# A minibinder for an OmpR/PhoB-type domain-containing protein

The target was an OmpR/PhoB-type domain-containing protein from Pseudonocardiaceae.

Target sequence: MPYQFSAPLSLSTSQAAEVTVVVRVSTNNDQAPTVAARVVDAVRTAVDLPGTTLTVSVPQARTPESGELRILPLARRVFHRDGAVDLTRMEFDLLLHLARRPGQVLLRTALLSELWGLPDGVETRTLDVHVRRLRRKLGPAAELITTVRGVGYRMDGAERVTIED

Starting binder: QRTFTVTVSKDGKSVEASYEDDNVKMIARGSFGEDDDGNNVIVIDFYENGKQLAYVMAKIKRALSDKTLRKLMIKIILKVMRALLNQ

Predicted starting complex, target first:
Amino acid sequence: MPYQFSAPLSLSTSQAAEVTVVVRVSTNNDQAPTVAARVVDAVRTAVDLPGTTLTVSVPQARTPESGELRILPLARRVFHRDGAVDLTRMEFDLLLHLARRPGQVLLRTALLSELWGLPDGVETRTLDVHVRRLRRKLGPAAELITTVRGVGYRMDGAERVTIED
Amino acid sequence: QRTFTVTVSKDGKSVEASYEDDNVKMIARGSFGEDDDGNNVIVIDFYENGKQLAYVMAKIKRALSDKTLRKLMIKIILKVMRALLNQ
């Protein structure tokens, strides 16, 4: 009895490419929706990649759901699940920068300039070393800090982080 | 009088665009790279007079050359700066 062989499946070779864009506007006035709409329209016009599905979102502010990581800027104190986390001045400032812009990838150049006063184009591992030290001290909360290779760092899990005082 | 500059980093993966006239200085700073899943990521900060005005992050689940990513990043920068500068 002869076997019948199916032809190789060649129909799984193409998928629509996905492009997801997040837009955030930092102005706190009644022009914010207008500014956001202008930015979204500009992004839709600029992203002209054939064969892609484009999604553009403007995330709303998130309400914290827990105080797992608590940051007290005035006291310069950090607690993880009520345990004190002992950070250096620079580690604290780095954590606070990330926490104030949750979900945003902070550029390496911006972090180096704002925290160390270094100009653009300086090759240094200073930021990466401090992120590594900060992660080590945060323990389980280290997962809140995400690396975007070649670009910078982001704080995820904003609902788990509270900035107090 | 108006000035506009675009500067590309030596590795070609970062761009700064600067616009200045008598009323406003706007700077866009962008970089592209990869996330932990290997997707291409473009991130751009827009500043007006030293304060962050807007942020754009594009995640692209498609293999693109550095040249294509840089062109796309610059196109986004130019279109968004123009939109932000219109009255």
């Amino acid at each position: 009895m002869p076997y019948q062989f199916s032809a190789p499946l060649s129909l799984s070779t193409s998928q629509a490419a996905e492009v997801t864009v997040v837009v955030r506007v930092s102005t706190n006035n009644d022009q914010a929706p207008t500014v956001a709409a202008r930015v979204v329209d500009a992004v839709r016009t600029a992203v002209d990649l054939p064969g892609t599905t484009l999604t553009v979102s403007v995330p709303q502010a998130r309400t914290p759901e827990s105080g797992e990581l608590r940051i007290l800027p005035l006291a310069r104190r950090v607690f993880h699940r009520d345990g004190a986390v002992d950070l250096t001045r620079m580690e604290f400032d780095l954590l606070l920068h990330l926490a104030r812009r949750p979900g945003q990838v902070l550029l390496r150049t911006a972090l180096l300039s704002e925290l160390w006063g270094l100009p653009d184009g300086v090759e240094t591992r200073t930021l990466d070393v401090h992120v590594r030290r900060l992660r080590r001290k945060l323990g389980p909360a280290a997962e809140l800090i995400t690396t975007v290779r070649g670009v910078g760092y982001r704080m995820d899990g904003a609902e788990r982080v509270t900035i107090e005082d | 009088q108006r000035t506009f500059t675009v500067t590309v980093s030596k590795d070609g993966k970062s761009v700064e665009a600067s616009y200045e006239d008598d009323n406003v200085k706007m700077i866009a700073r962008g970089s592209f790279g990869e996330d932990d899943d290997g997707n291409n990521v473009i991130v751009i900060d827009f500043y007006e007079n030293g304060k962050q005005l807007a942020y754009v992050m594009a995640k692209i689940k498609r293999a693109l050359s550095d040249k294509t990513l840089r062109k796309l990043m610059i196109k986004i920068i130019l279109k968004v700066m123009r939109a932000l500068l219109n009255q």

All the structures and mutation effects that follow were computed, not measured.

## Trial 1

After A58H+I60V+K75E, the binder showed a large predicted loss in affinity relative to the starting design. Binder Ala58 had grazed target Thr20 and Val21, while Ile60 and Lys75 had rested on target Val19 and Ala46. The mutant could not be placed reliably. Perhaps histidine crowded the interface, but no new contacts could be read.

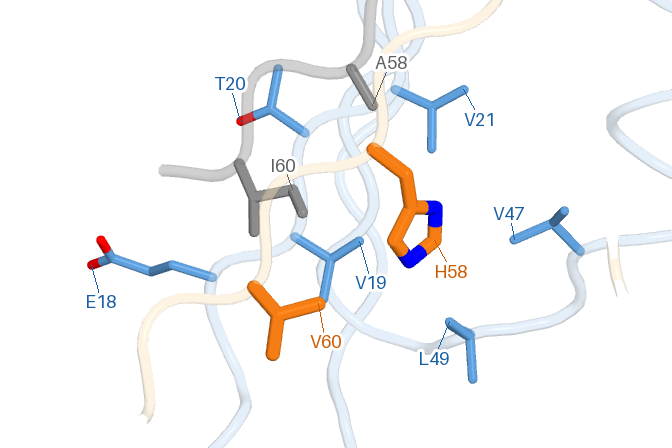
A58H and I60V near target Val19, Thr20 and Val21, with old side chains gray, new ones orange and target residues blue. Dashes in these pictures mark polar contacts in a single prediction; the text counts only contacts that most of the models share.

## Trial 2

With R29H+I60V, predicted affinity stayed about where it was, so we kept the starting design. Binder residue 29 lost its salt bridge to target Asp120, and Val60 still met target Val19. New contacts, including a hydrogen bond from binder Gln52 to target Ser26, may have compensated.

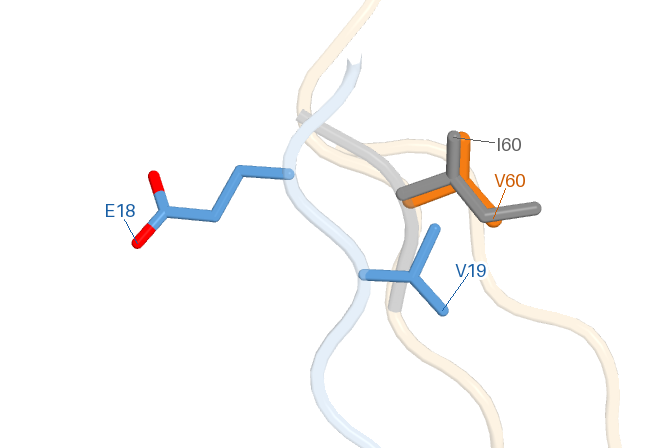
I60V beside target Glu18 and Val19.

## Trial 3

The L53I+A54V+A58V variant showed better predicted binding and became the running best. All three sat in the binder's fifth strand, which paired with a target strand. Ile53 kept the backbone hydrogen bond to target Ser26. Where the alanines had hardly reached, Val54 and Val58 now met target Val39 and Val21. Branched side chains suit strands and probably filled hydrophobic space, though we could not separate their contributions.

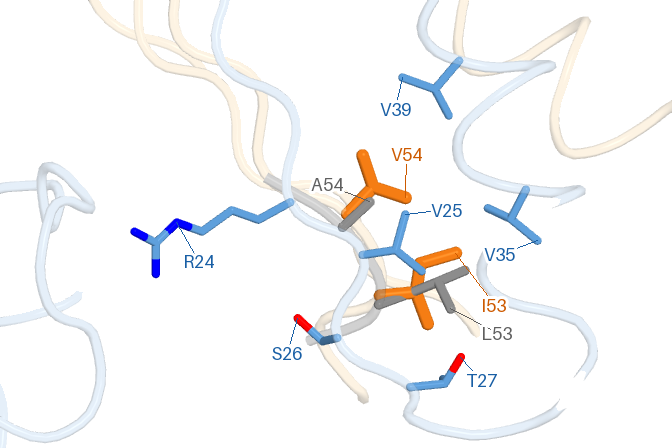
L53I and A54V near target Ser26, Val35 and Val39.

## Trial 4

After R29K+D45V, the binder showed a predicted gain in affinity, and this became the running best. Its Lys29 preserved the salt bridge to target Asp120. On its fourth strand, Val45 replaced aspartate against target Leu107. The contacts were unchanged, but removing a charge from beside a leucine plausibly helped.

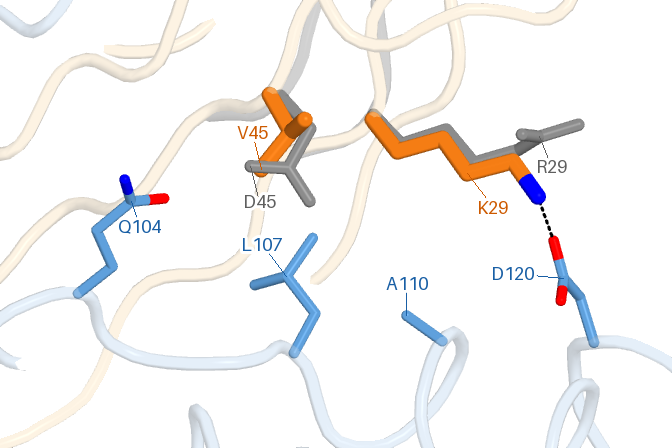
R29K and D45V with target Leu107 and Asp120.

## Trial 5

With Q52E+R62Q, predicted affinity fell. Binder residue 52 exchanged a hydrogen bond to target Gln104 for a salt bridge to target Arg101. In the loop after the binder's fifth strand, Gln62 still lay against target Ala17 but lost arginine's hydrogen bond to the target Pro50 backbone. Either lost bond could have mattered.

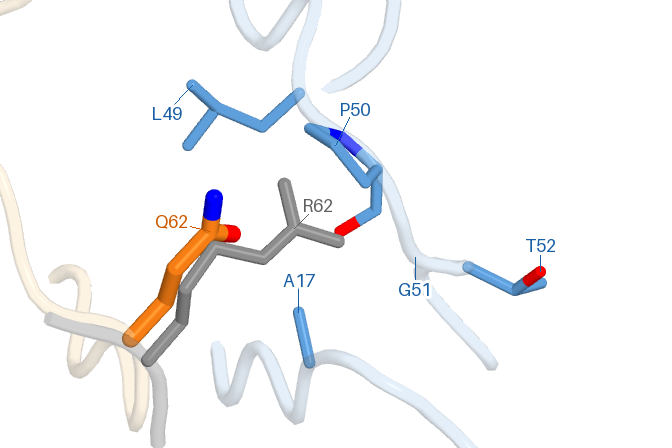
R62Q near target Ala17 and Pro50.

## Trial 6

The V45I+R62M variant showed poorer predicted binding. Binder Ile45 stayed on target Leu107 and Met62 on target Ala17, but methionine could not replace the bond to Pro50. Losing that bond twice suggested that residue 62 served as a polar anchor, although the larger isoleucine might also have contributed.

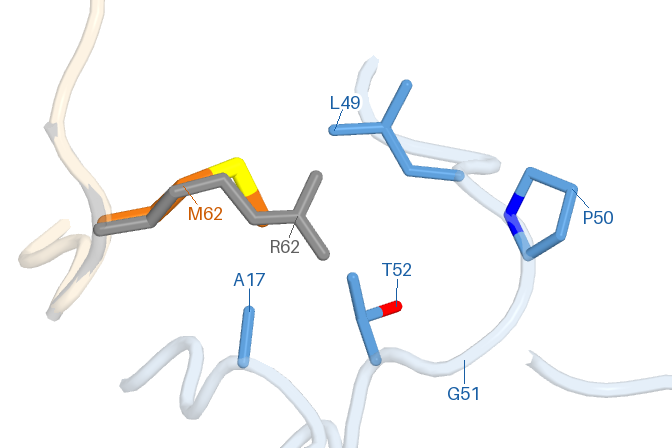
R62M near target Ala17 and Pro50.

## Trial 7

After I53L+K59F, the binder showed a large predicted loss in affinity relative to the running best. Both residues kept their backbone bonds, to target Ser26 and Thr20, but Phe59 no longer nestled against Thr20 as lysine had. That small difference did not explain so steep a drop.

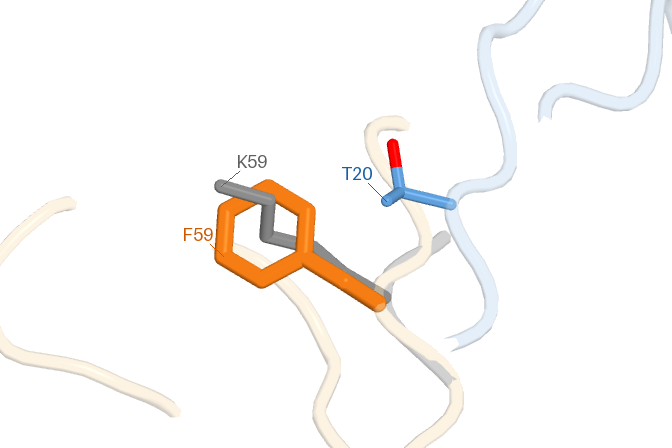
K59F beside target Thr20.

## Trial 8

With F32Y+V45S+I60V, predicted affinity fell. Binder Tyr32, like phenylalanine, only skimmed target Gly150 and Val151. Ser45 largely let go of target Leu107, and Val60 held target Val19 but missed Leu49, which isoleucine reached in the running best. Thinner hydrophobic coverage was a likely cause.

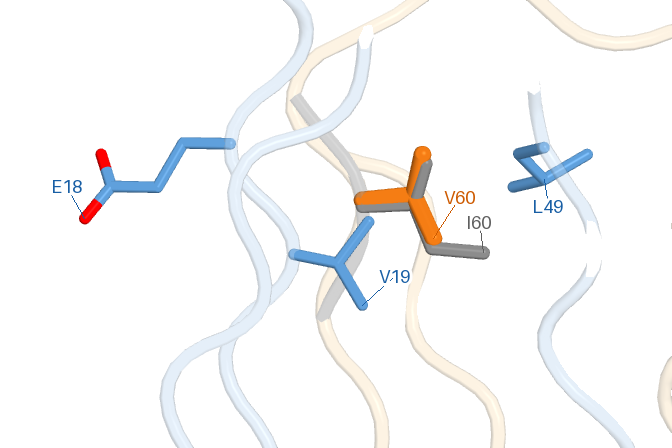
I60V near target Val19 and Leu49.

## Trial 9

The M57L+K59R+A83S variant showed essentially unchanged predicted binding and was set aside. Binder Leu57 still covered target Val22, and backbone-mediated bonds to target Val22, Thr20 and Arg38 survived. Arg59 gave up the side-chain contact with Thr20, which therefore seemed dispensable, while binder Glu34 gained a salt bridge to target Arg149.

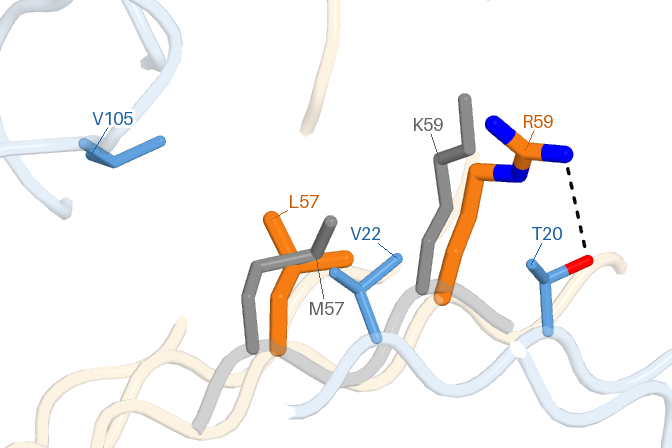
M57L and K59R with target Thr20, Val22 and Val105.

## Trial 10

After K59L+K75D, the binder showed a predicted loss in affinity. Its Leu59 kept lysine's contacts with target Thr20, but Asp75, in the binder's helix, scarcely reached target Ala46. Binder Tyr55 also stopped packing against target Val105. Aspartate, short and poorly suited to helices, may have cost more than new contacts from binder Asp35 and Asp36 repaid.

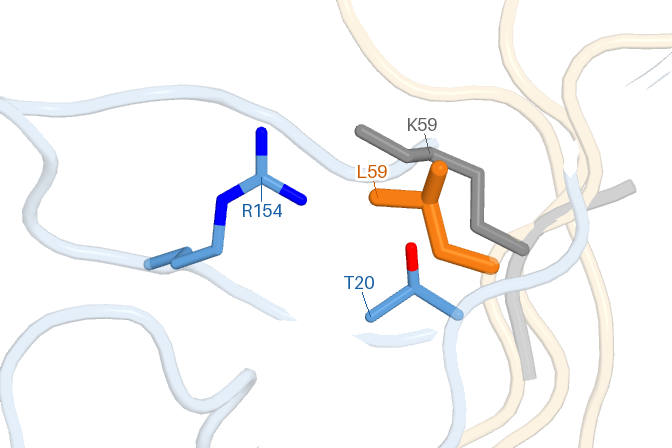
K59L with target Thr20 and Arg154.

## Trial 11

With I53L+M57V, predicted affinity fell sharply. The backbone bonds held, but binder Val57 no longer covered target Val22, as the longer methionine and leucine had. I53L had now appeared in two steep losses, so the less strand-favoring leucine was also a suspect, though it was never tested alone.

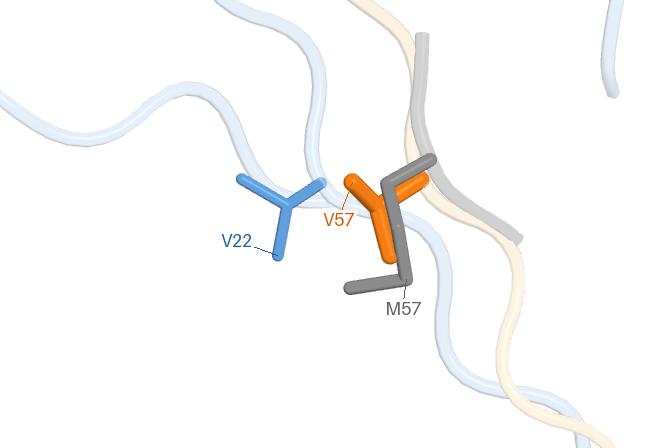
M57V beside target Val22.

## Trial 12

The Y55F+K75M variant showed much poorer predicted binding. Binder Phe55 kept the ring's contacts with target Arg24, Gln104 and Val105, but without a hydroxyl it lost the hydrogen bond to the Val105 backbone. Met75 retained target Ala46 and added Phe5 and Leu9. The missing hydroxyl seemed the likelier cause, although methionine could not be cleared.

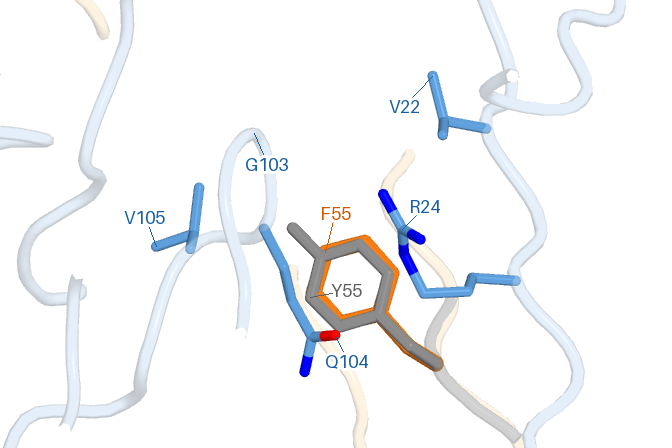
Y55F among target Arg24, Gln104 and Val105.

## Trial 13

After V43A+Y47E, the binder showed a large predicted loss in affinity. Its Val43, on the fourth strand, had sat against target Val105, Leu107 and Val151, and alanine only brushed them. Binder Glu47 lost tyrosine's faint touch on target Ala110. Leaving that hydrophobic patch underfilled probably hurt, and the added charge may have too.

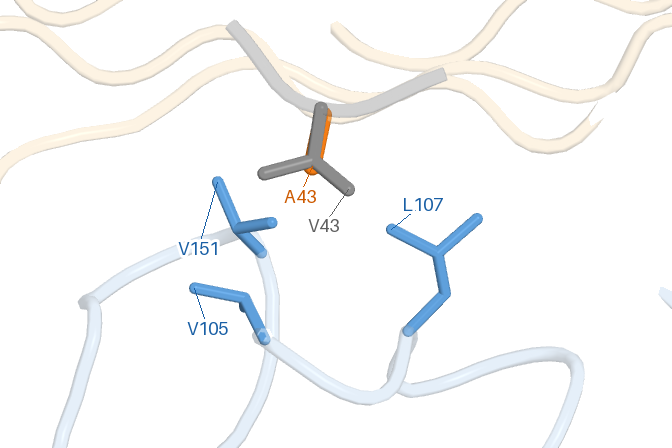
V43A facing target Val105, Leu107 and Val151.

## Trial 14

With E34D+V43N, predicted affinity fell. Binder Asp34 lost the loop's backbone bond to target Arg149, and polar Asn43 made no lasting contact with the hydrophobic patch. The bridge from binder Lys29 to target Asp120 also went, suggesting that this whole side of the interface had loosened.

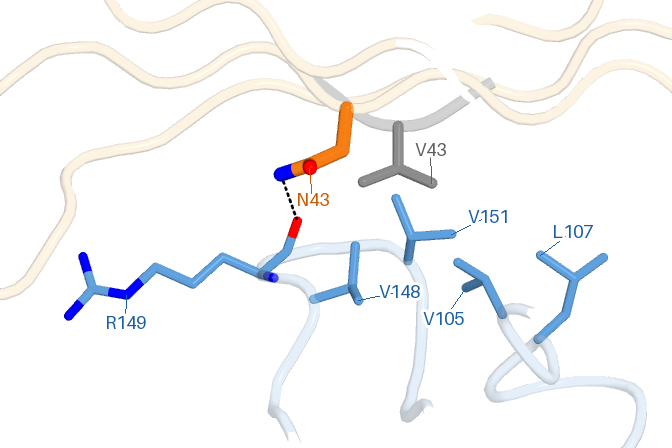
V43N near target Val105, Leu107 and Val151.

## Trial 15

The K51E+V80A variant showed about the same predicted binding and was not kept. Binder Lys51 had only grazed target Asn28, so glutamate had little to lose. Ala80 gave up target Val39, but its helix neighbors Lys79 and Ala83 settled against target Ala42 and Arg38, perhaps making up the difference.

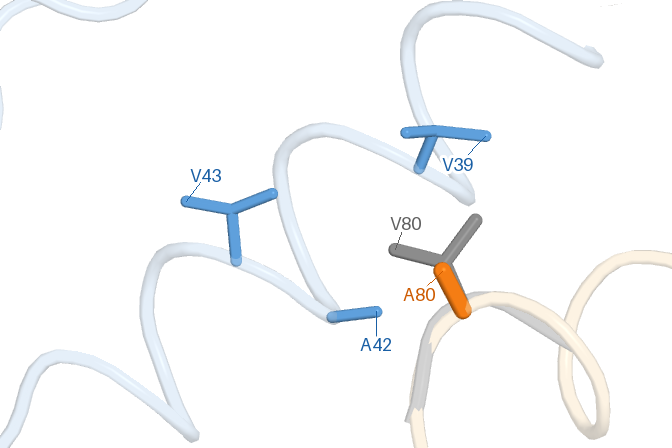
V80A near target Val39, Ala42 and Val43.

## Trial 16

After Q52E+M57Y, the binder showed a predicted gain in affinity and became the running best. Its Glu52 formed a salt bridge with target Arg101, this time keeping the hydrogen bond to Gln104. Its Tyr57 retained target Val22 and extended to Val105. The broad ring plausibly joined the two surfaces, but the credit belonged to the pair.

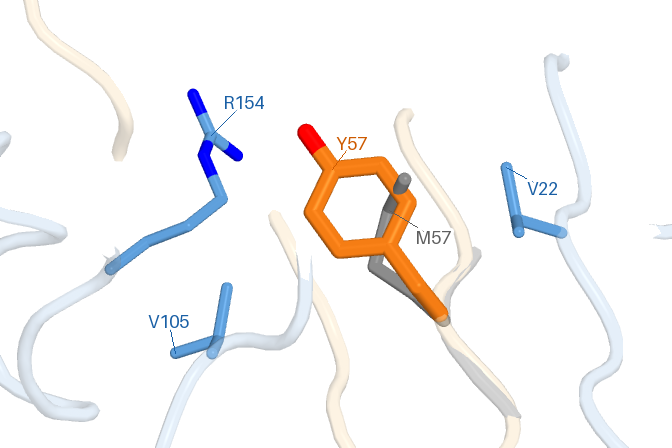
M57Y with target Val22, Val105 and Arg154.

## Trial 17

With F32L+V41G+A83K, predicted affinity fell sharply. Binder Leu32 remained peripheral, and Lys83 added a salt bridge to target Asp41. However, binder Gly41 abandoned target Val148, and binder Val45 slipped off target Leu107. Glycine may have both emptied a hydrophobic contact and loosened the fourth strand.

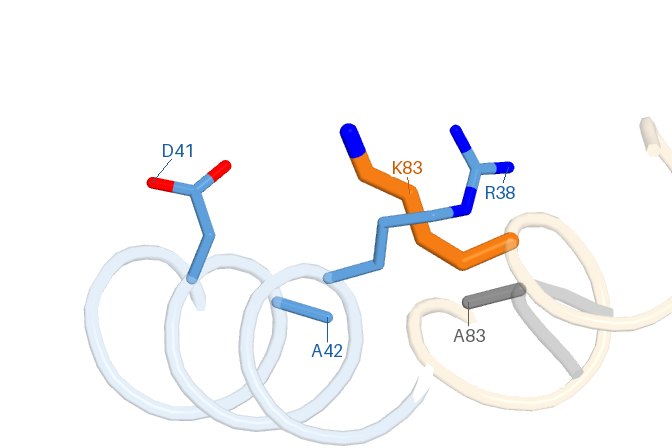
A83K near target Arg38, Asp41 and Ala42.

## Trial 18

The F32V+R62N variant showed essentially unchanged predicted binding and was not adopted. Binder Val32 still only skimmed target Gly150 and Val151. Asn62 stayed on target Ala17 and swapped the bond to Pro50 for one to the target Glu18 backbone. Glutamine and methionine had found no such substitute, which might explain the difference.

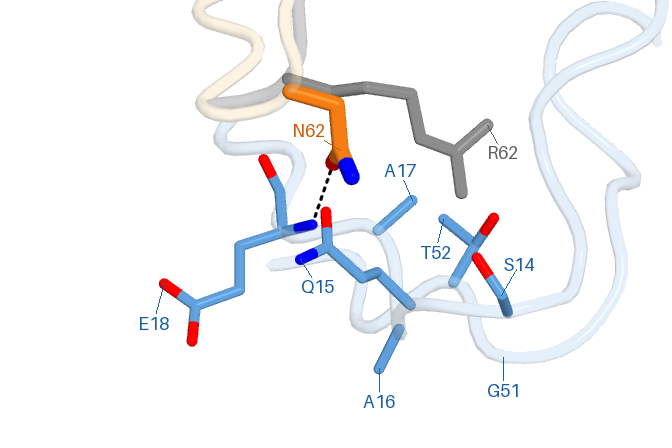
R62N near target Ala17 and Glu18.

## What the predictions favored

The overall best design came from trial 16. It carried R29K+D45V+Q52E+L53I+A54V+M57Y+A58V, and its predicted binding was far better than the starting design's.

Final binder: QRTFTVTVSKDGKSVEASYEDDNVKMIAKGSFGEDDDGNNVIVIVFYENGKEIVYVYVKIKRALSDKTLRKLMIKIILKVMRALLNQ

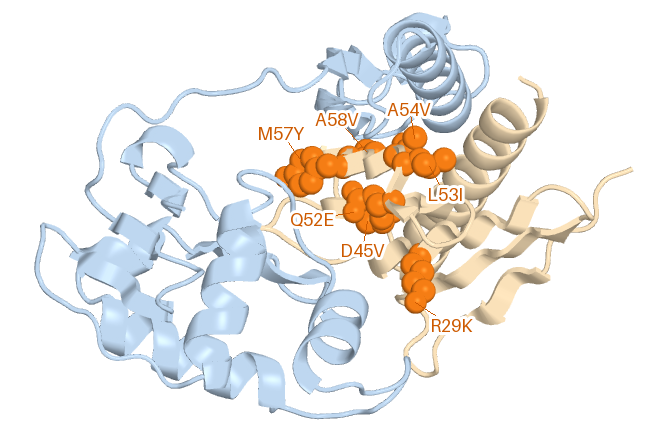
The final complex, with the target pale blue, the binder pale orange and the mutated side chains as orange spheres.

The predictions favored a binder strand paired along target Glu18 to Ser26. On that strand they favored branched hydrophobic residues at 53, 54 and 58, with isoleucine at 60, though valine there was once tolerated. Tyr55 offered both a ring and a hydroxyl to target Val105, and position 57 seemed to need enough reach to cover target Val22, with tyrosine spanning to Val105.

Alongside, they favored binder valines at 41, 43 and 45 over target Val148, Val105, Val151 and Leu107. The binder's helix covered target Val39, Ala46 and Val47, with some latitude at binder positions 80 and 83. At the edges, the best design paired binder Lys29 with target Asp120 and binder Glu52 with target Arg101, while position 62 appeared to need a side chain that bonded to the target's backbone.

The predictions disfavored variants with tiny or polar residues at binder positions 41, 43 and 45, no hydroxyl at 55, leucine restored at 53, or an acid at 75. Since every trial combined mutations, these preferences remained inferences, and extra salt bridges did not rescue the variants that lost hydrophobic packing on the fourth strand.